# Designing a minibinder against a HotDog ACOT-type domain

A tryptophan, the only one in the target sequence, marked the binding site on this HotDog ACOT-type domain-containing protein from Sphingomonadales. It sat in a glycine-rich helix, which formed the site together with a stretch of β-strand.

Target sequence: MSGPVTATLVLPENANLHGGAFGGWIMGQGDIAAGIAGRRHAGPCVTKAVNELVFLAALRVGDVFMIEAEVEEERRTSFTLALSGVREDESGTREQVLTARFTMVCIDKDGRPRPLRGS

Starting minibinder, 69 residues: NNYLYINIDIEEVLKDPDFQEVYKEFKKIKKGDSKALQKLIEKVREKFKDKEKYQKFKMVLYMLEERGR

Predicted complex (target, then binder):
Amino acid sequence: MSGPVTATLVLPENANLHGGAFGGWIMGQGDIAAGIAGRRHAGPCVTKAVNELVFLAALRVGDVFMIEAEVEEERRTSFTLALSGVREDESGTREQVLTARFTMVCIDKDGRPRPLRGS
Amino acid sequence: NNYLYINIDIEEVLKDPDFQEVYKEFKKIKKGDSKALQKLIEKVREKFKDKEKYQKFKMVLYMLEERGR
């Protein structure tokens, strides 16, 4: 995967009164990025677990929140995505704000687990 | 400065009877109504004194909302 999976502008409705984005909203953006990266890697998938979710710095209104994903462990019907979230302020300065490991399960058209590689 | 370290088993949360009660209220919220979602999350915070349970429920609710449920 080259470049970020998603890039999202932090808006006032995503933040508290001090301008810091809600942690739940940040994790929701992570889940969207994981779904996109997972689909590109192995087709339709769902998030089974989120492990080692760490908020490293605050996201502020006006930041661009960019998420990258890297495939790690693969098993028969699941794989792990290592997510890294970065904020970019208006000056272009970047800072890591999120890391997490998403366990993704590949699914068939009926929503049941399937092998990563077809059969 | 680390703000939060959390591990979430999504299946475990979805099967939790307490979460299923919260989910009934979540279904009444129109998609994209962020203010209504935040009010529900505040009720969850007030109802469940267990910080870990509250955090997990909050995160799963945001996941469901962002996936367009």
């Amino acid at each position: 995967m080259s470049g970020p999976v998603t890039a999202t502008l932090v808006l006032p409705e995503n933040a508290n009164l001090h301008g810091g984005a809600f942690g739940g909203w940040i994790m929701g953006q992570g889940d969207i990025a994981a779904g996109i990266a997972g689909r590109r890697h192995a087709g339709p998938c769902v998030t089974k677990a989120v492990n080692e979710l760490v908020f490293l710095a605050a996201l502020r209104v006006g930041d661009v929140f960019m998420i990258e994903a890297e495939v790690e462990e693969e098993r028969r019907t699941s794989f792990t995505l290592a997510l890294s979230g970065v904020r970019e302020d208006e000056s272009g300065t970047r800072e890591q704000v999120l890391t997490a490991r998403f366990t993704m399960v590949c699914i068939d058209k009926d929503g049941r687990p399937r092998p990563l590689r077809g059969s | 400065n680390n703000y939060l370290y959390i591990n979430i088993d999504i299946e475990e949360v979805l099967k939790d009877p307490d979460f299923q009660e919260v989910y009934k209220e979540f279904k009444k919220i129109k998609k994209g109504d962020s203010k209504a979602l935040q009010k529900l999350i505040e009720k969850v915070r007030e109802k469940f004194k267990d910080k870990e349970k509250y955090q997990k429920f909050k995160m799963v609710l945001y996941m469901l909302e962002e996936r367009g449920r």

All structures were computed, and each change in binding reflects how a structure prediction model rated the interface, with nothing measured. Each variant was compared with the parent sequence, meaning the best design up to that point.

## The N-terminal loop and the fourth helix

Changing binder tyrosine 5 to valine raised computed binding, and the substitution was kept. Both residues lay against target Glu52 and Val54, but nearby contacts shifted: binder Ile6 now reached target Phe55, and binder Ile8 reached target Met27. Removing the bulky ring may have let this loop and the following strand settle better.

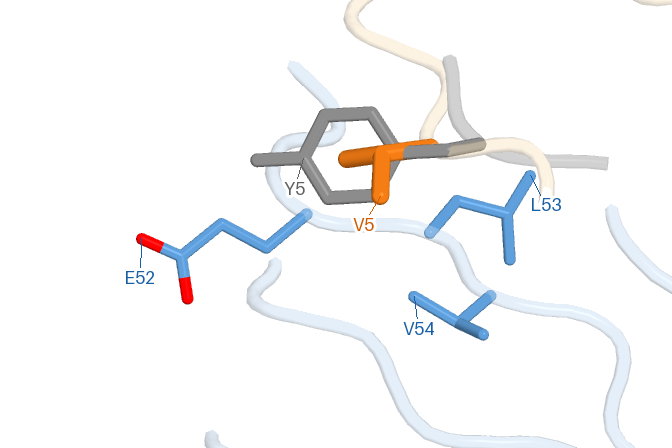
Tyrosine 5 to valine beside target Glu52, Leu53 and Val54, with the old side chain gray, the new one orange and target residues blue. These views use one predicted model apiece and draw its polar contacts as dashes; some don't hold up in repeat predictions, and the text doesn't count them.

With leucine 4 to methionine and glutamate 66 to methionine, predicted affinity rose, and both entered the parent sequence. Position 4 still only grazed the target. In the fourth helix, Met66 traded a hydrogen bond to target Gln29 for broader packing across Trp25, Gly28, Gln29 and Ile32. That largely nonpolar patch plausibly suited methionine, although neither substitution was tried alone.

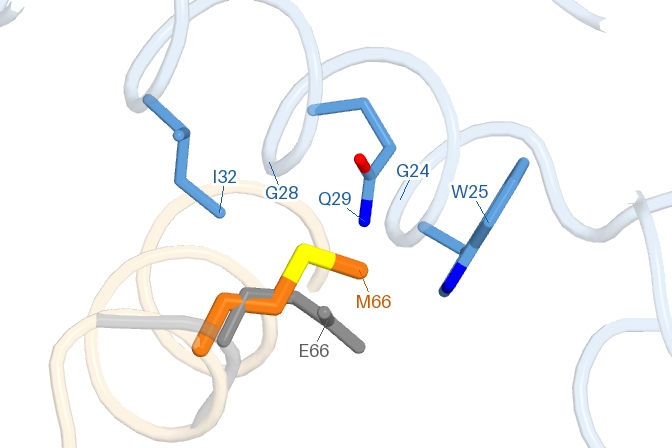
Glutamate 66 to methionine, with target Trp25, Gly28, Gln29 and Ile32.

Methionine 63 to arginine was predicted to impair binding and was dropped. The arginine formed a salt bridge with target Asp31 but lost methionine's contacts with Met27 and Thr47. The charge pair apparently could not repay the lost packing.

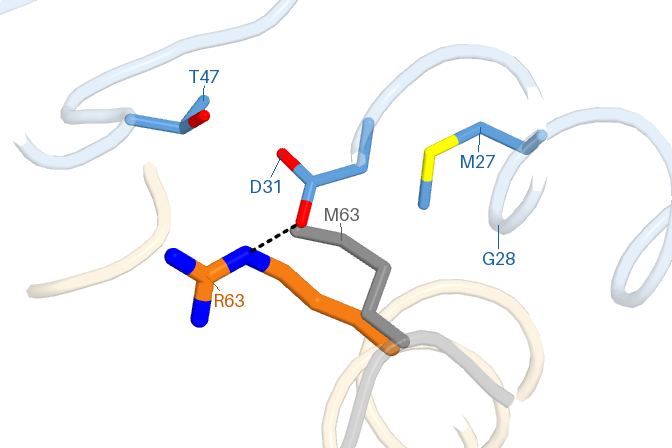
Methionine 63 to arginine, with target Met27, Asp31 and Thr47.

## Around the helical face and the loop

Pairing glutamate 11 to serine with serine 34 to asparagine left computed binding about level, so the parent sequence stood. The first helix lost a salt bridge to target Lys48, and the third lost a glancing contact with target Glu13. Neither seemed essential.

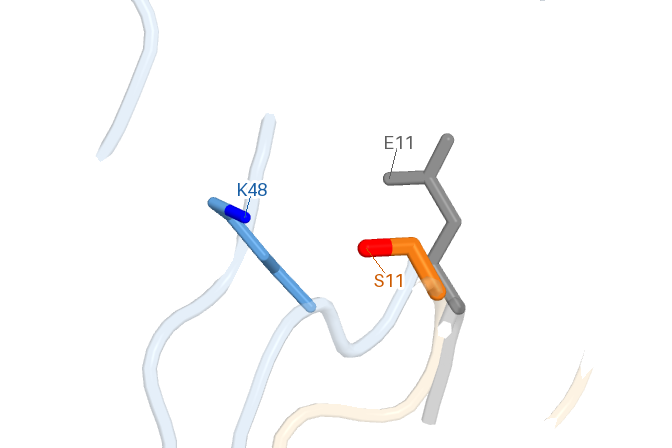
Glutamate 11 to serine, with target Lys48.

Methionine 4 to glutamate made little predicted difference and was not adopted. Either side chain merely brushed target Leu53 and Val54, which may explain why a charge was tolerated.

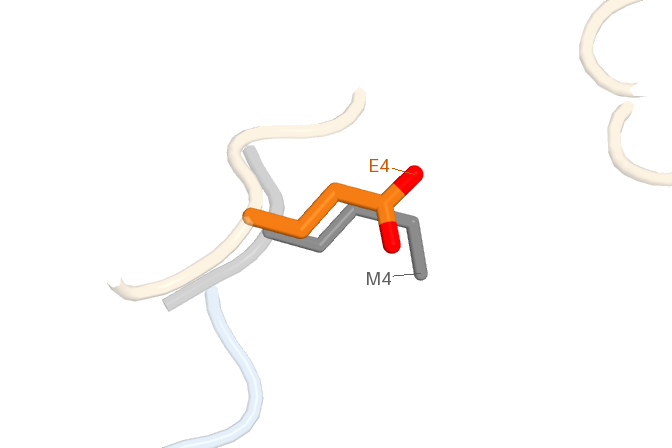
Methionine 4 to glutamate, with no target residue near enough to draw.

For methionine 59 to alanine, the predicted effect was negative, and methionine stayed. From the fourth helix it had spanned target Gly23, Met27 and Phe55, whereas alanine reached only Met27. The short side chain probably left a hydrophobic space unfilled.

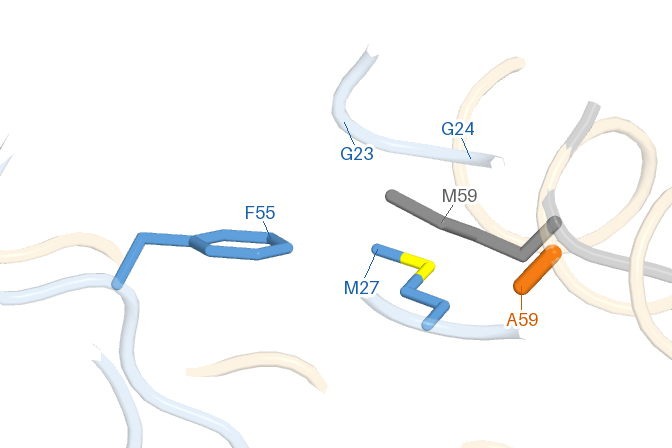
Methionine 59 to alanine, with target Gly23, Met27 and Phe55.

When glutamine 38 was changed to tyrosine, computed binding went down, and the variant was set aside. Both residues, in the third helix, rested on target Phe22, so the contacts did not explain the loss.

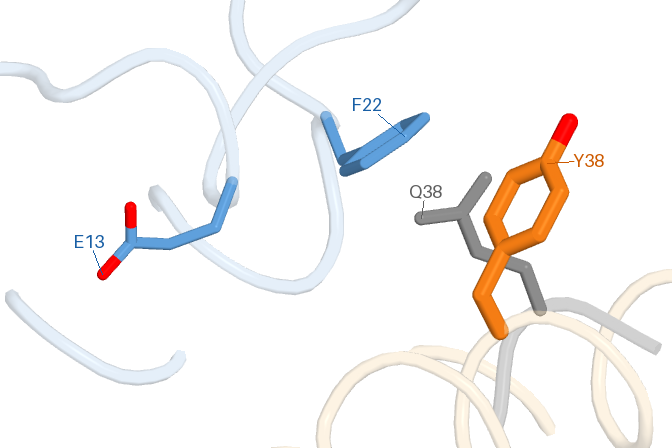
Glutamine 38 to tyrosine, with target Glu13 and Phe22.

Predicted affinity held steady with valine 5 to glutamate, and valine was retained. Glutamate kept the packing against target Glu52 and Val54. This suggested that the earlier gain owed more to removing tyrosine than to valine's hydrophobicity.

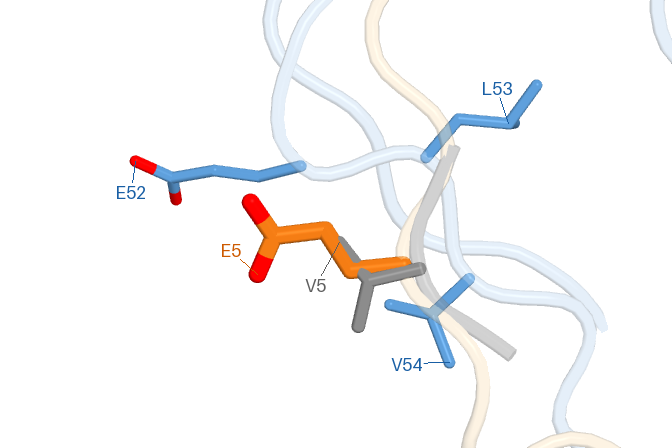
Valine 5 to glutamate, with target Glu52, Leu53 and Val54.

A variant combining methionine 4 to glutamate with methionine 66 to lysine lowered computed binding and was discarded. Lys66 still met target Gly28 and Ile32 but no longer Trp25 or Gln29. Since Glu4 alone had been neutral, lysine was the likely cause, perhaps because its charged tip suited this patch poorly.

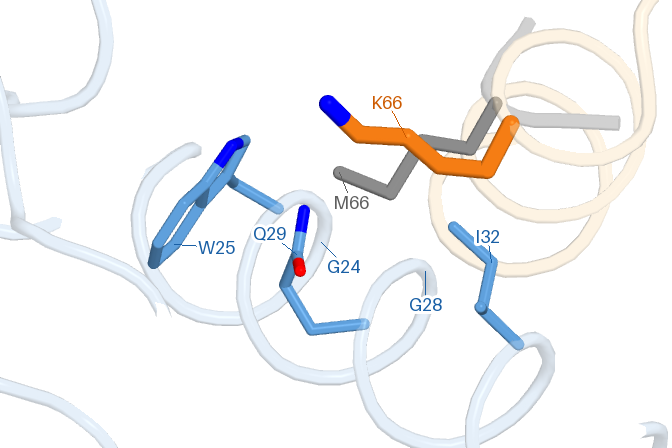
Methionine 66 to lysine, with target Trp25, Gly28, Gln29 and Ile32.

Tyrosine 3 to glycine had a roughly neutral predicted effect and was not carried forward. The loop gave up its packing against target Val54, Phe55 and Leu56, while binder Arg67 gained packing against target Asp31. Either the ring contributed little or that gain offset its loss.

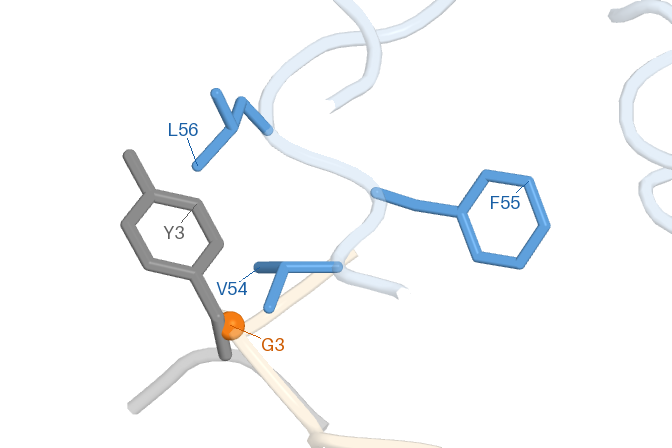
Tyrosine 3 to glycine, with target Val54, Phe55 and Leu56.

Lysine 58 to glutamate was predicted to improve binding and joined the parent sequence. Lysine had made no lasting contact from the fourth helix, whereas glutamate lay against target Gly24 and hydrogen-bonded to its backbone. Gly24 sat in the first turn of a helix, where free backbone NH groups and the helix dipole probably favored a carboxylate.

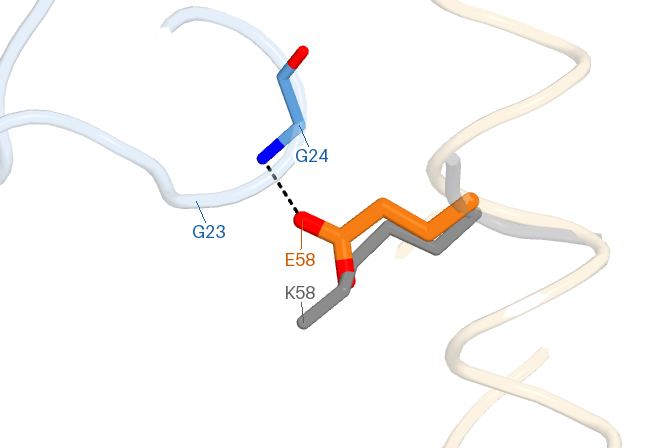
Lysine 58 to glutamate, with target Gly23 and Gly24.

## The paired strands

Predicted affinity fell with isoleucine 6 to lysine, which was rejected. In the binder's strand, isoleucine had paired its backbone with target Leu53 and packed against Leu53 and Phe55. Lysine lost these contacts, suggesting that a charge beside those nonpolar residues disturbed the pairing itself.

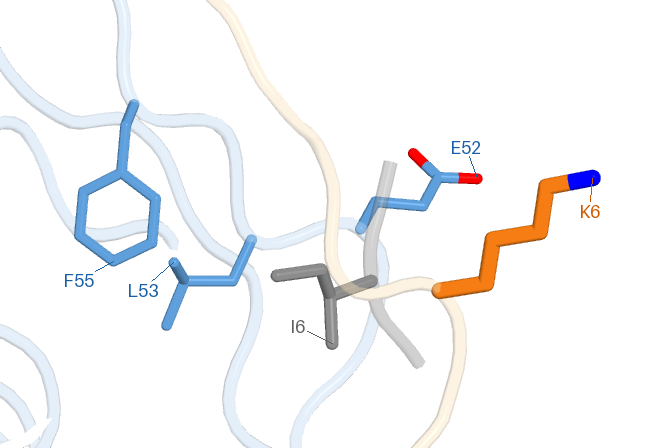
Isoleucine 6 to lysine, with target Glu52, Leu53 and Phe55.

Isoleucine 10 to serine sent computed binding sharply down, and isoleucine remained. At the start of the first helix, serine preserved the backbone pairing with target Lys48 and added hydrogen bonds to the backbone of Thr47 and Lys48. It lost isoleucine's packing against those residues, which appeared to matter far more.

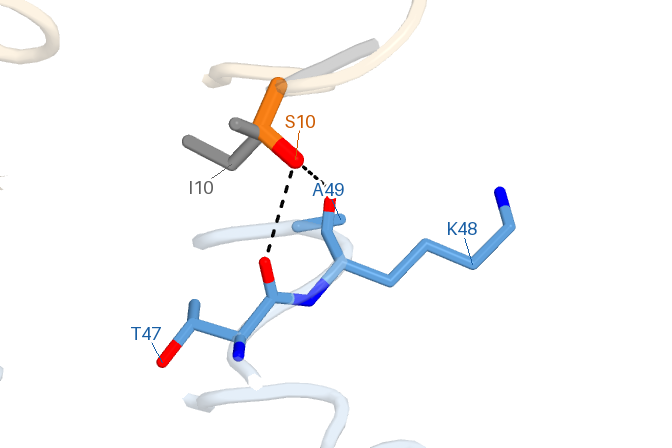
Isoleucine 10 to serine, with target Thr47, Lys48 and Ala49.

Together, methionine 4 to alanine and isoleucine 8 to valine had a negative predicted effect, and neither was kept. Position 4 stayed marginal and Val8 retained the backbone hydrogen bond with target Val50, so the contacts offered no clear reason. Lost bulk at position 8 was a possible cause, but it was not isolated.

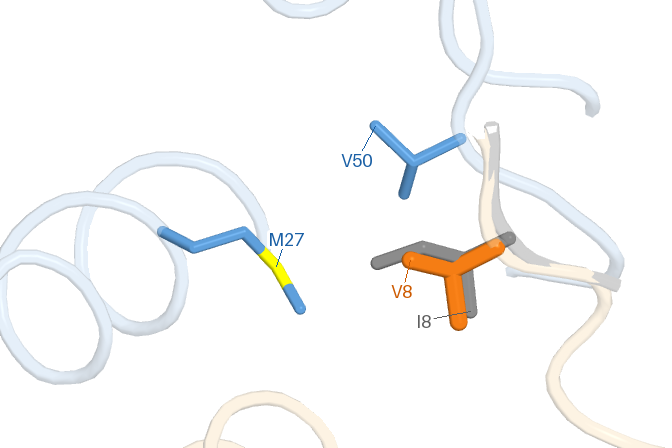
Isoleucine 8 to valine, with target Met27 and Val50.

With isoleucine 6 to leucine, computed binding went up, giving a new parent sequence. Leucine no longer packed against target Phe55, but it stayed on Leu53 and extended the backbone pairing to Glu52. Binder Tyr3 moved onto target Phe55 and Gly23, hydrogen-bonding to the glycine's backbone. Leucine's different branching may have let both strand and loop fit more closely.

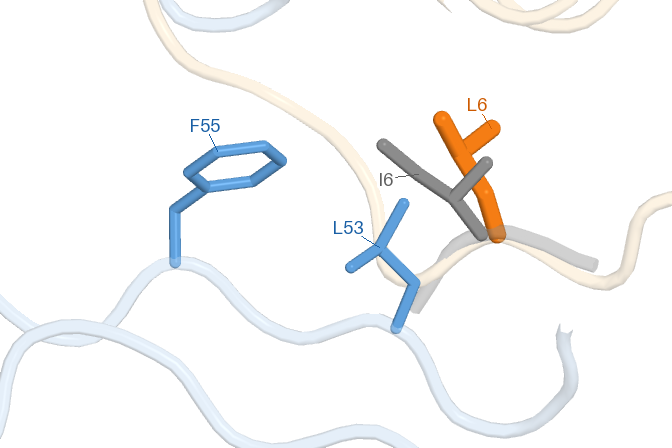
Isoleucine 6 to leucine, with target Leu53 and Phe55.

Leucine 6 to valine plus asparagine 7 to glutamine made predicted affinity fall steeply, and the pair was dropped. Val6 kept leucine's contacts. Gln7 hydrogen-bonded to target Asn51 instead of the Glu52 backbone, and binder Tyr3 left target Gly23. The smaller valine, the longer glutamine or both could have been responsible.

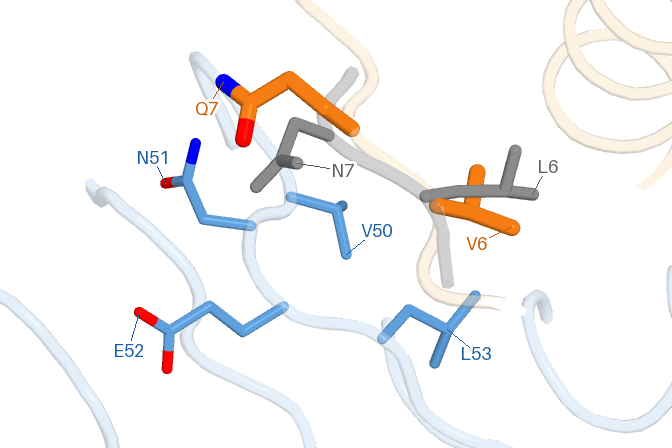
Leucine 6 to valine and asparagine 7 to glutamine, with target Val50, Asn51, Glu52 and Leu53.

Isoleucine 8 to lysine was predicted to impair binding severely and was not retained. Isoleucine had paired its backbone with target Val50, but the variant could not be placed reliably on the target, so its contacts were unknown. A charge in this nonpolar part of the strand may have been too costly to bury.

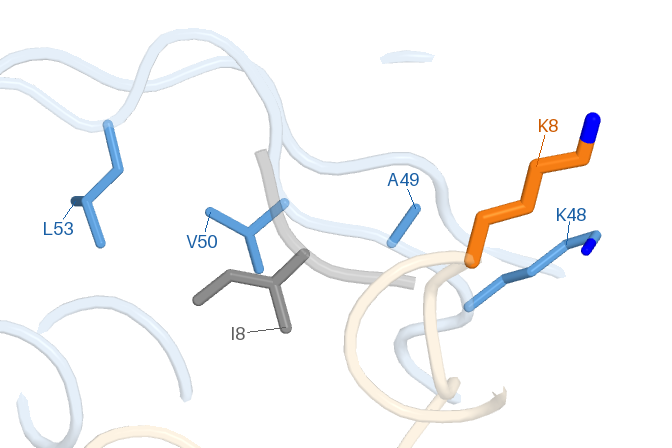
Isoleucine 8 to lysine, laid onto the parent sequence's pose, with target Lys48, Ala49, Val50 and Leu53.

## The patch around target Trp25

For tyrosine 62 to isoleucine with methionine 66 to serine, the predicted effect was strongly negative, leaving the parent sequence in place. Both positions lost contact with target Trp25. Ile62 held only Gly24, and Ser66 just skimmed Gly28, Asp31 and Ile32. Uncovering the tryptophan was a plausible cause, though each substitution's share was unknown.

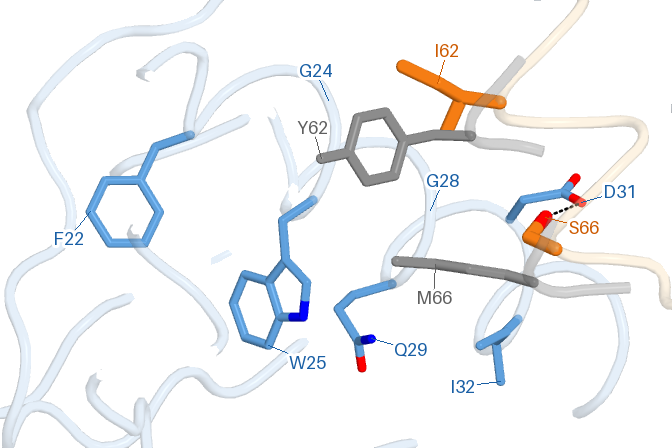
Tyrosine 62 to isoleucine and methionine 66 to serine, with target Gly24, Trp25, Gly28, Asp31 and Ile32.

## The whole interface

The best design carried tyrosine 5 to valine, leucine 4 to methionine, glutamate 66 to methionine, lysine 58 to glutamate and isoleucine 6 to leucine. Its computed binding was far better than the starting design's, and its interface was predicted with confidence.

Final sequence: NNYMVLNIDIEEVLKDPDFQEVYKEFKKIKKGDSKALQKLIEKVREKFKDKEKYQKFEMVLYMLEMRGR

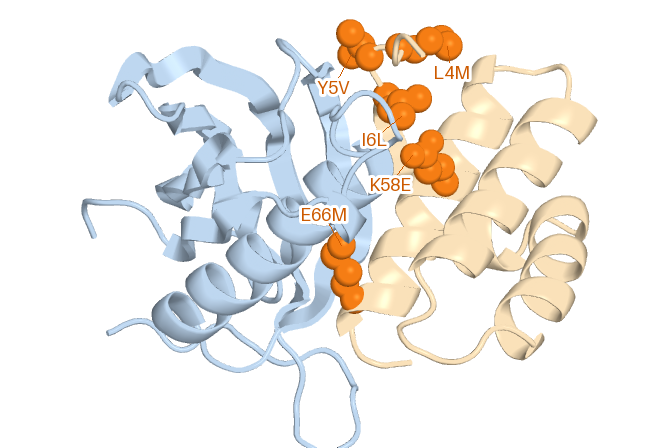
The final complex, with the target pale blue, the binder pale orange and side chains that differ from the start as orange spheres.

The predictions favored a binder that paired its backbone with the target's strand from Lys48 to Leu53 and backed that pairing with aliphatic side chains: leucine at binder position 6 and isoleucine at 8 and 10. Asn7 was best left alone, although it was changed only in combination.

Against the target's helix, they favored methionine at binder positions 59 and 63 around target Met27, and Tyr62 with Met66 over target Trp25. Glutamate at position 58 suited the backbone at the start of that helix. Binder positions 3, 4, 11 and 34 appeared more tolerant, and position 5 accepted valine or glutamate in place of tyrosine.

The changes to avoid, by these predictions, were positive charges at binder positions 6, 8, 63 and 66, small side chains at 10 and 59, and tyrosine at 38. Giving up nonpolar packing at 10 or 63 lowered computed binding even when hydrogen bonds or a salt bridge took its place.